The target is a SWIM-type domain-containing protein.

Target sequence: MQEKLKKAKKLVREGKVKIDLISRARIYFQVEGESEVHTVILDRERNRWSCDCAYFALKEKECSHILAAKIFLKKNLRK

Starting nanobody, numbered sequentially along the chain: EVQLVESGGGVVQPGGSLRLSCVASRIDLSSLMVAWYRQTPGNQRDWLATININRRIFYADSVKGRFTVSRDNAKNTVYLQMNSLRPEDTALYYCRDLLNGYWGQGTLVTVSS

All structures and binding outcomes here were predicted by computation, and none was measured in an experiment.

## Variant 1: L99I

L99, in the binder's CDR3, rested against target R26 and I41 and made a backbone hydrogen bond to R48. With L99I, predicted binding showed a large gain over the starting design, and this variant became the incumbent.

Isoleucine kept the same contacts, while binder M33 reached target T39 and binder I53 reached I41. Its branching close to the backbone may have steadied the loop against the target's strands.

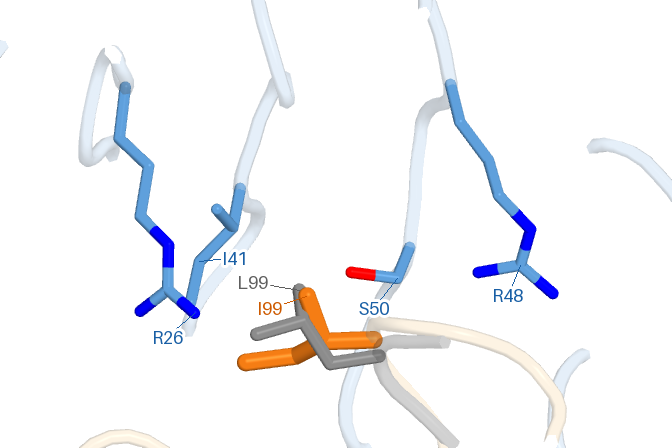
L99I beside target R26, I41 and R48, with the old side chain gray, the new one orange and target residues blue. Dashes in these pictures mark polar contacts in a single prediction; the text counts only contacts that most of the models share.

## Variant 2: N52K

N52, in CDR2, hydrogen-bonded to target T39 and D52. With N52K, the modelled affinity fell sharply.

Lysine formed salt bridges with target E36 and D52 and bonded to the V37 backbone, but gave up T39. Nearby, binder T50 lost target D52 and binder I53 lost I41. The longer side chain probably disturbed a close fit that suited asparagine.

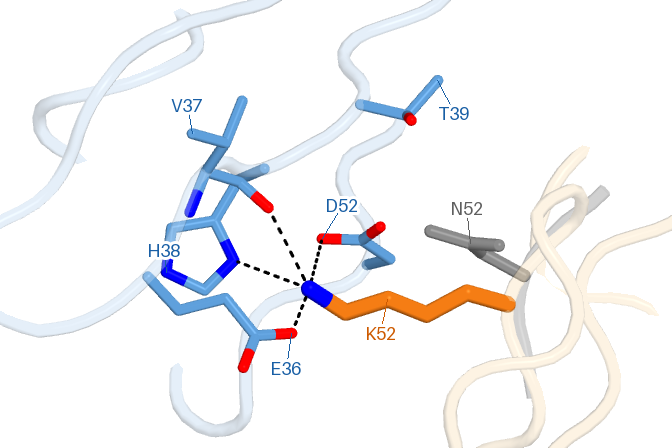
N52K with target E36, V37, T39 and D52.

## Variant 3: N100D

N100, in CDR3, lay against target R46 and hydrogen-bonded to it. The computed verdict on N100D was reduced binding.

Aspartate made a salt bridge with R46, but also brought its negative charge close to target D43, and binder M33 lost touch with T39. Repulsion from D43 may have outweighed the new attraction.

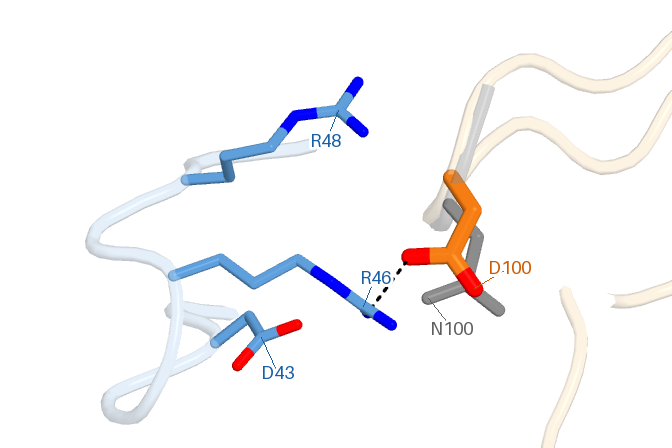
N100D with target D43, R46 and R48.

## Variant 4: L98E

The CDR3 residue L98 touched A57 on a target helix, and its backbone hydrogen-bonded to R48. Applied to the incumbent, L98E strongly disfavored predicted binding.

The variant had no reliable placement on the target, so its contacts could not be read. A charged group is plausibly costly against this nonpolar patch.

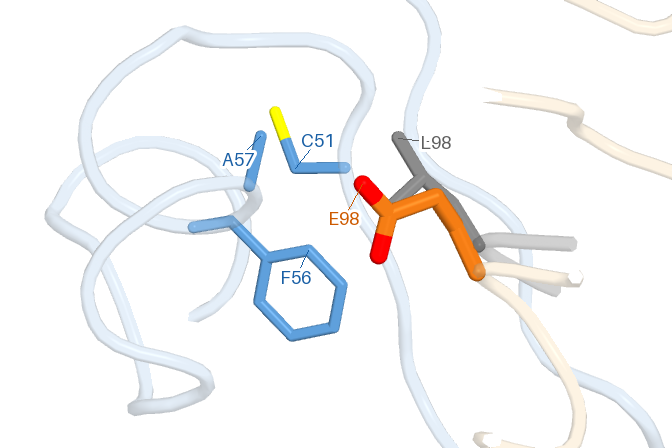
L98E with target C51, F56 and A57.

## Variant 5: M33S

M33, in CDR1, stretched across target T39, I41, S50, C51 and D52. After M33S, modelled binding moved steeply downward.

Serine only grazed target D52, and binder T50 lost its contact with that residue. A new hydrogen bond from binder N54 to T39 was apparently poor compensation for uncovering the surface that methionine had filled.

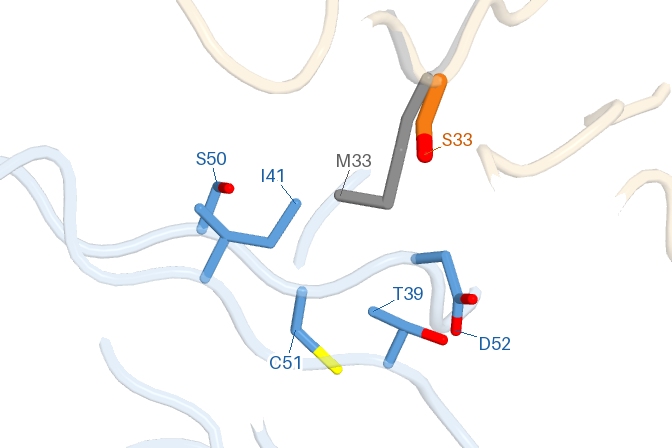
M33S with target T39, I41, S50, C51 and D52.

## Variant 6: R96W

R96, in CDR3, formed a salt bridge with target E60, although it also sat near the positive charge of R48. For R96W, the predicted result was a large loss relative to the incumbent.

No dependable binding arrangement emerged. Tryptophan cannot form the salt bridge, and its rigid rings may also have been hard to accommodate.

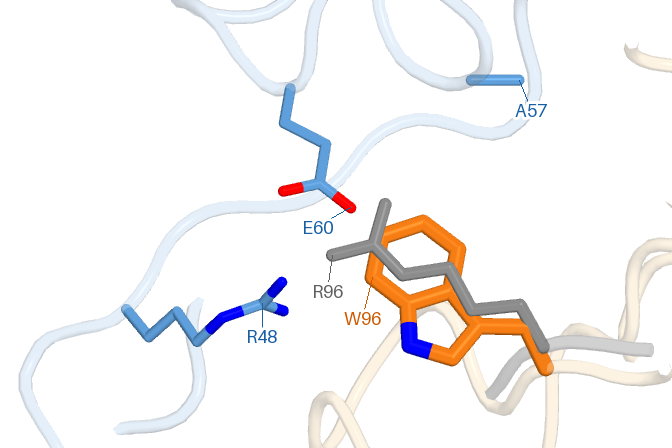
R96W with target R48, A57 and E60.

## Variant 7: F58K

The ring of F58, in CDR2, lay against target E36, H38 and D52. With F58K, the expected affinity dropped.

Lysine formed a salt bridge with target D52 and hydrogen bonds to H38 and the V37 backbone, but no longer packed against H38. Despite the acidic surroundings, a flat nonpolar ring seems to have been worth more than these polar links.

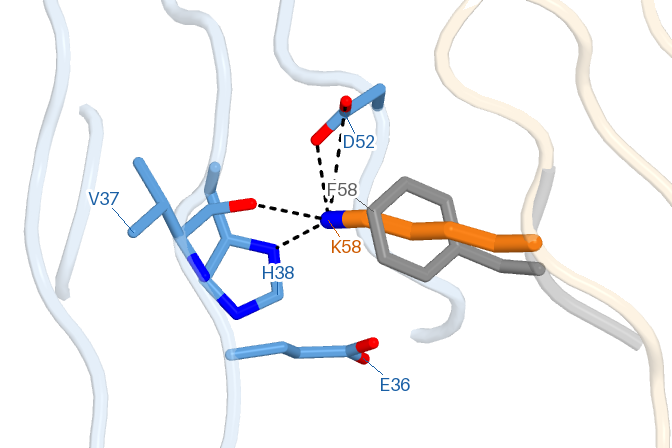
F58K with target E36, V37, H38 and D52.

## Variant 8: R96D

R96D reversed the charge of the binder arginine that paired with target E60 and lay near R48. The model's verdict was greatly reduced binding.

The placement of the binder was too uncertain to interpret. Aspartate might have attracted R48, but it would also repel E60, which suggests that E60 was the more important partner.

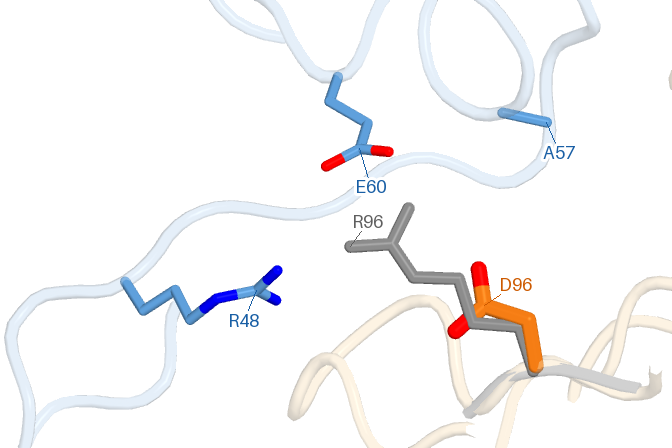
R96D laid onto the earlier design's pose, with target R48, A57 and E60.

## Variant 9: I99Y

Binder I99 sat against target R26 and I41, with a backbone hydrogen bond to R48. In the prediction, I99Y disfavored binding.

Tyrosine kept those contacts, added hydrogen bonds to target R26 and D43, and made a backbone bond to R46. The richer contacts do not explain the loss, though a compact aliphatic side chain may simply fit this spot with less strain.

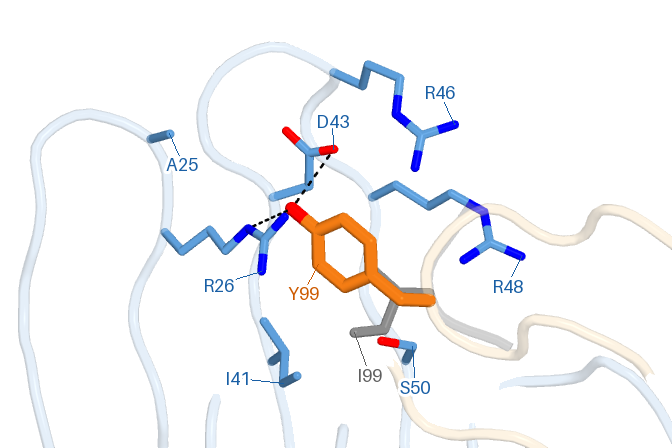
I99Y with target R26, I41, D43, R46 and R48.

## Variant 10: F58G

F58G removed the binder ring that covered target E36, H38 and D52. Computed binding moved far below that of the incumbent.

Glycine held no consistent contact with the target. The loss exceeded that with lysine, which had at least reached these residues, so filling this space probably mattered.

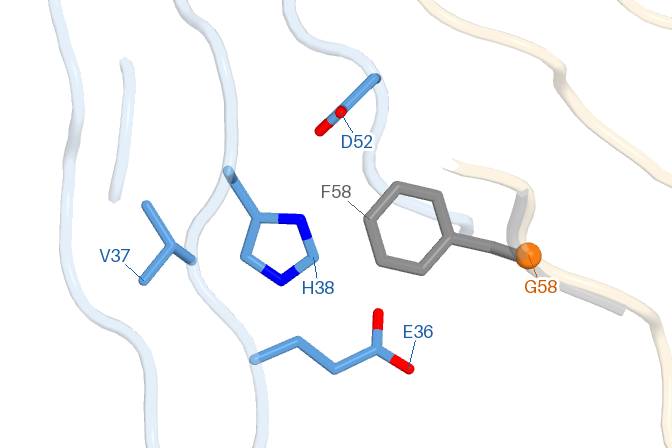
F58G with target E36, H38 and D52.

## Variant 11: I99E

I99E put an acid in place of the binder isoleucine that touched target R26, I41 and R48. The result was a large predicted loss of binding.

The model could not settle on a credible complex. The nearby arginines might seem to invite glutamate, but the site also includes nonpolar I41 and lies near acidic D43, both likely poor neighbors for it.

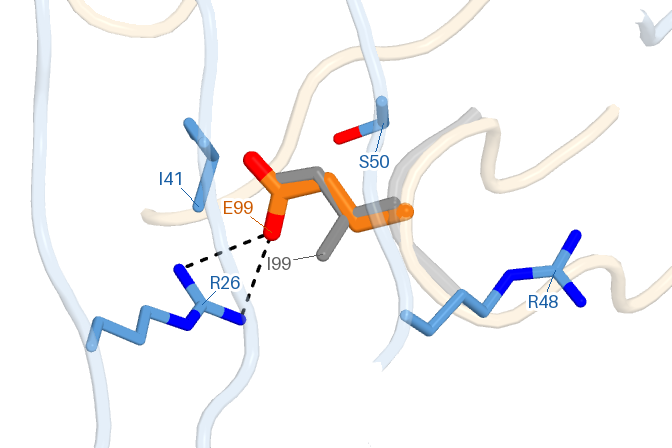
I99E with target R26, I41 and R48.

## Variant 12: N100S

Binder N100 touched target R46 and shared a hydrogen bond with it. With N100S, the predicted affinity rose, and the new incumbent carried L99I+N100S.

Serine merely brushed R46 and R48. Elsewhere, binder R56 gained a salt bridge with target E36, while binder M33 lost T39 and I41. These mixed changes offer no clear explanation, although a small neutral residue may have let the loop settle more easily than asparagine or aspartate did.

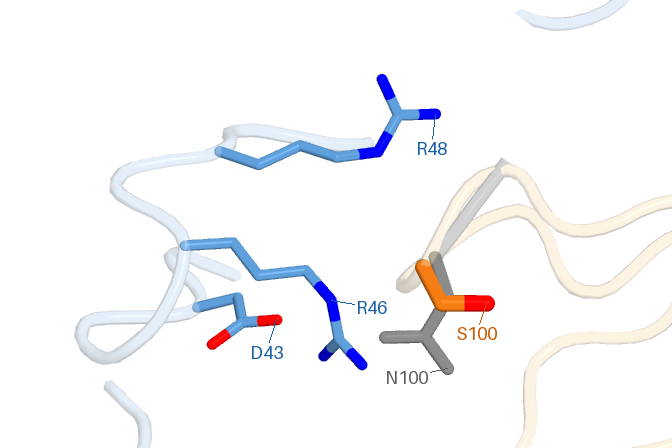
N100S with target D43, R46 and R48.

## Variant 13: M33F

In the new incumbent, binder M33 contacted target S50, C51 and D52. The modelled verdict on M33F was weaker binding.

Phenylalanine kept these contacts and reached T39 and I41, while binder L98 picked up A57. Wider coverage was evidently not enough. Taken with the serine result, this suggests that the site needs nonpolar bulk but prefers a flexible chain to a rigid ring.

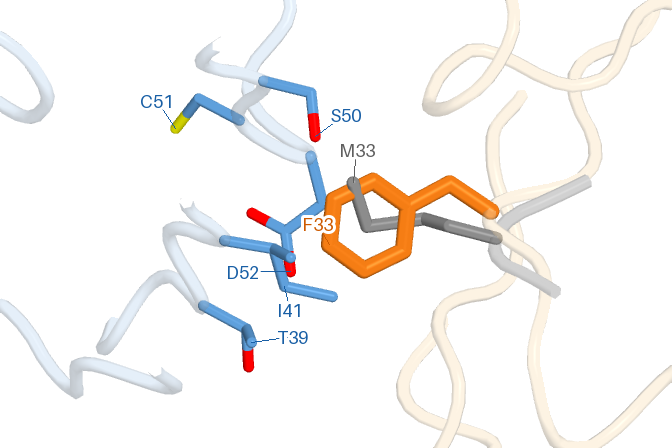
M33F with target T39, I41, S50, C51 and D52.

## Variant 14: R96M

Binder R96 still paired with target E60, close to the like-charged R48. Applied to the incumbent, R96M was predicted to disfavor binding.

Methionine made only faint contact with either residue, though binder M33 regained I41 and binder L98 touched F56. The loss was milder than with tryptophan or aspartate, perhaps because methionine resembles arginine in shape. Every replacement lacked the positive charge, pointing to the E60 salt bridge as the likely common cause.

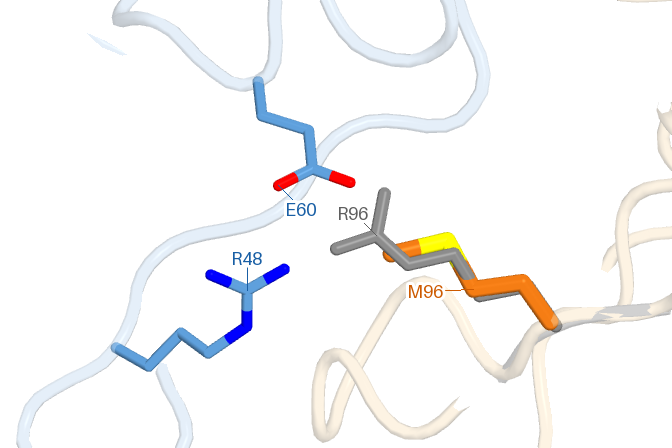
R96M with target R48 and E60.

## Variant 15: F58Y

F58Y added a hydroxyl to the binder ring lying against target E36, H38 and D52. Per the model, binding moved downward.

Tyrosine preserved the packing and added a hydrogen bond to the V37 backbone, so the contacts leave the loss unexplained. Lysine had made a similar bond and also lost ground. One possibility is that stripping water from a polar group here costs more than the bond returns.

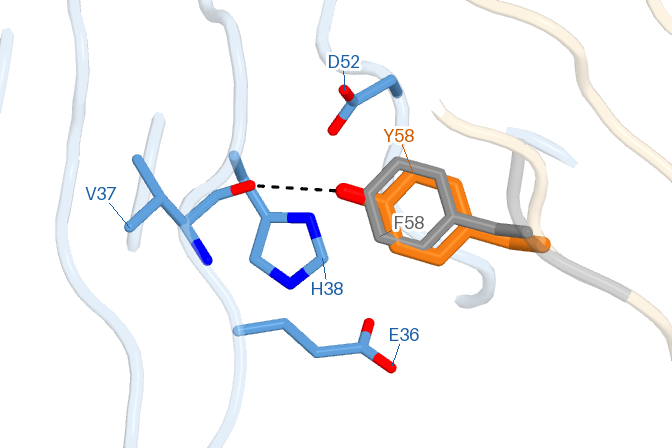
F58Y with target E36, V37, H38 and D52.

## Variant 16: R56K

R56, in CDR2, held a salt bridge with target E36. For R56K, the computed result was a gain, and the incumbent became R56K+L99I+N100S.

Lysine kept the salt bridge and also hydrogen-bonded to the target's V37 backbone, a link arginine had made in earlier designs but lacked in the design just replaced. Binder M33 regained T39. The smaller charged tip may have been better placed to serve E36 and V37 together.

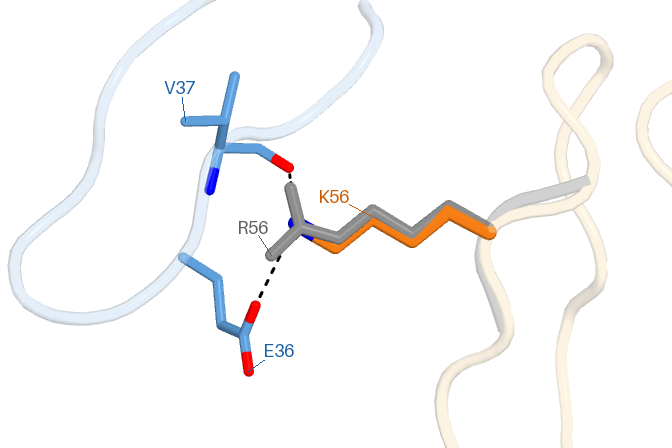
R56K with target E36 and V37.

## Variant 17: G101N

G101, in CDR3, had only marginal contact with target R48. With G101N, the predicted affinity stayed about where it was, and the edit was not carried forward.

Asparagine rested against R48, and binder R96 gained a hydrogen bond to the A57 backbone. The position appeared to have room for this side chain without drawing any net benefit from it.

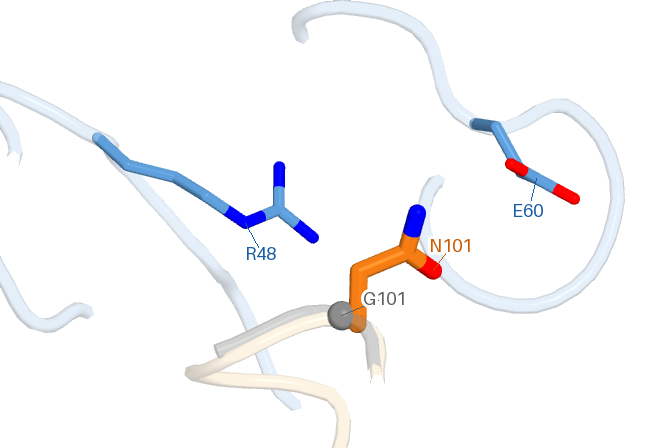
G101N with target R48 and E60.

## Variant 18: I99N

Binder I99 continued to lie against target R26 and I41, with its backbone bonded to R48. The verdict on I99N was reduced predicted binding.

Asparagine still touched R26 and I41, and hydrogen-bonded to S50 and the backbones of I41 and R48. Binder S31 gained a backbone bond to Y28, but binder I53 lost I41. As with tyrosine, extra hydrogen bonds did not seem to make up for the compact nonpolar fit of isoleucine.

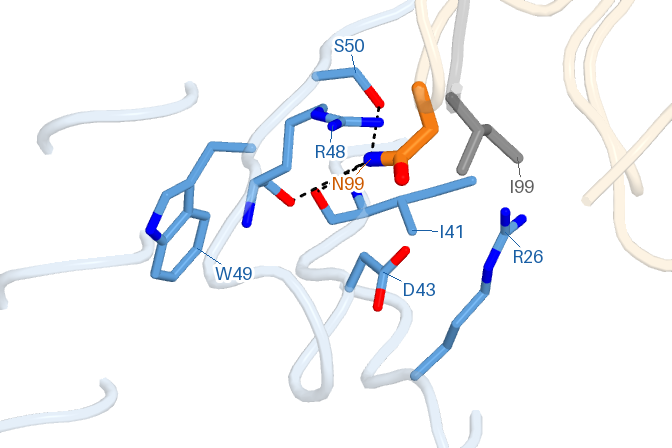
I99N with target R26, I41, R48 and S50.

## What the predictions favor

The best design overall was R56K+L99I+N100S, with a confidently modelled interface and far better predicted binding than the starting nanobody.

Final sequence: EVQLVESGGGVVQPGGSLRLSCVASRIDLSSLMVAWYRQTPGNQRDWLATININRKIFYADSVKGRFTVSRDNAKNTVYLQMNSLRPEDTALYYCRDLISGYWGQGTLVTVSS

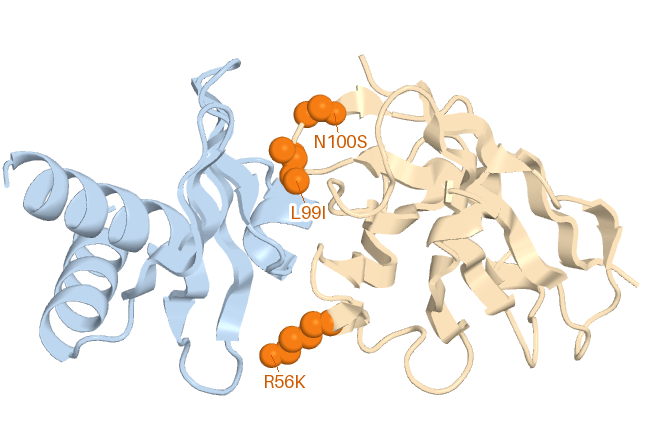
The whole final complex, with the target pale blue, the binder pale orange and the side chains that differ from the start as orange spheres.

Against the target's strands, the predictions favor well-fitted nonpolar side chains: isoleucine at binder position 99, facing R26 and I41, and methionine at 33, spanning T39, I41 and S50 through D52. They also favor plain phenylalanine at 58, against E36, H38 and D52. At the target helix, leucine at 98 touched F56 in the final design. Framework Y37 and W47 contacted A57 there, but were never varied.

Positive charge is favored at particular sites, with arginine at binder position 96 for target E60 and lysine at 56 for E36. Position 52 did better with asparagine, bonded to target T39 and D52, than with lysine. Position 100 did best with a small neutral serine, and 101 accepted either glycine or asparagine.

The predictions argue against acids at binder positions 96, 98, 99 and 100, even with target arginines close by. They also disfavor aromatic rings at 33, 96 and 99, and very small residues at 33 or 58. At 58 and 99, polar replacements lowered predicted binding even when they added hydrogen bonds, so a snug nonpolar fit is the preferred choice at both.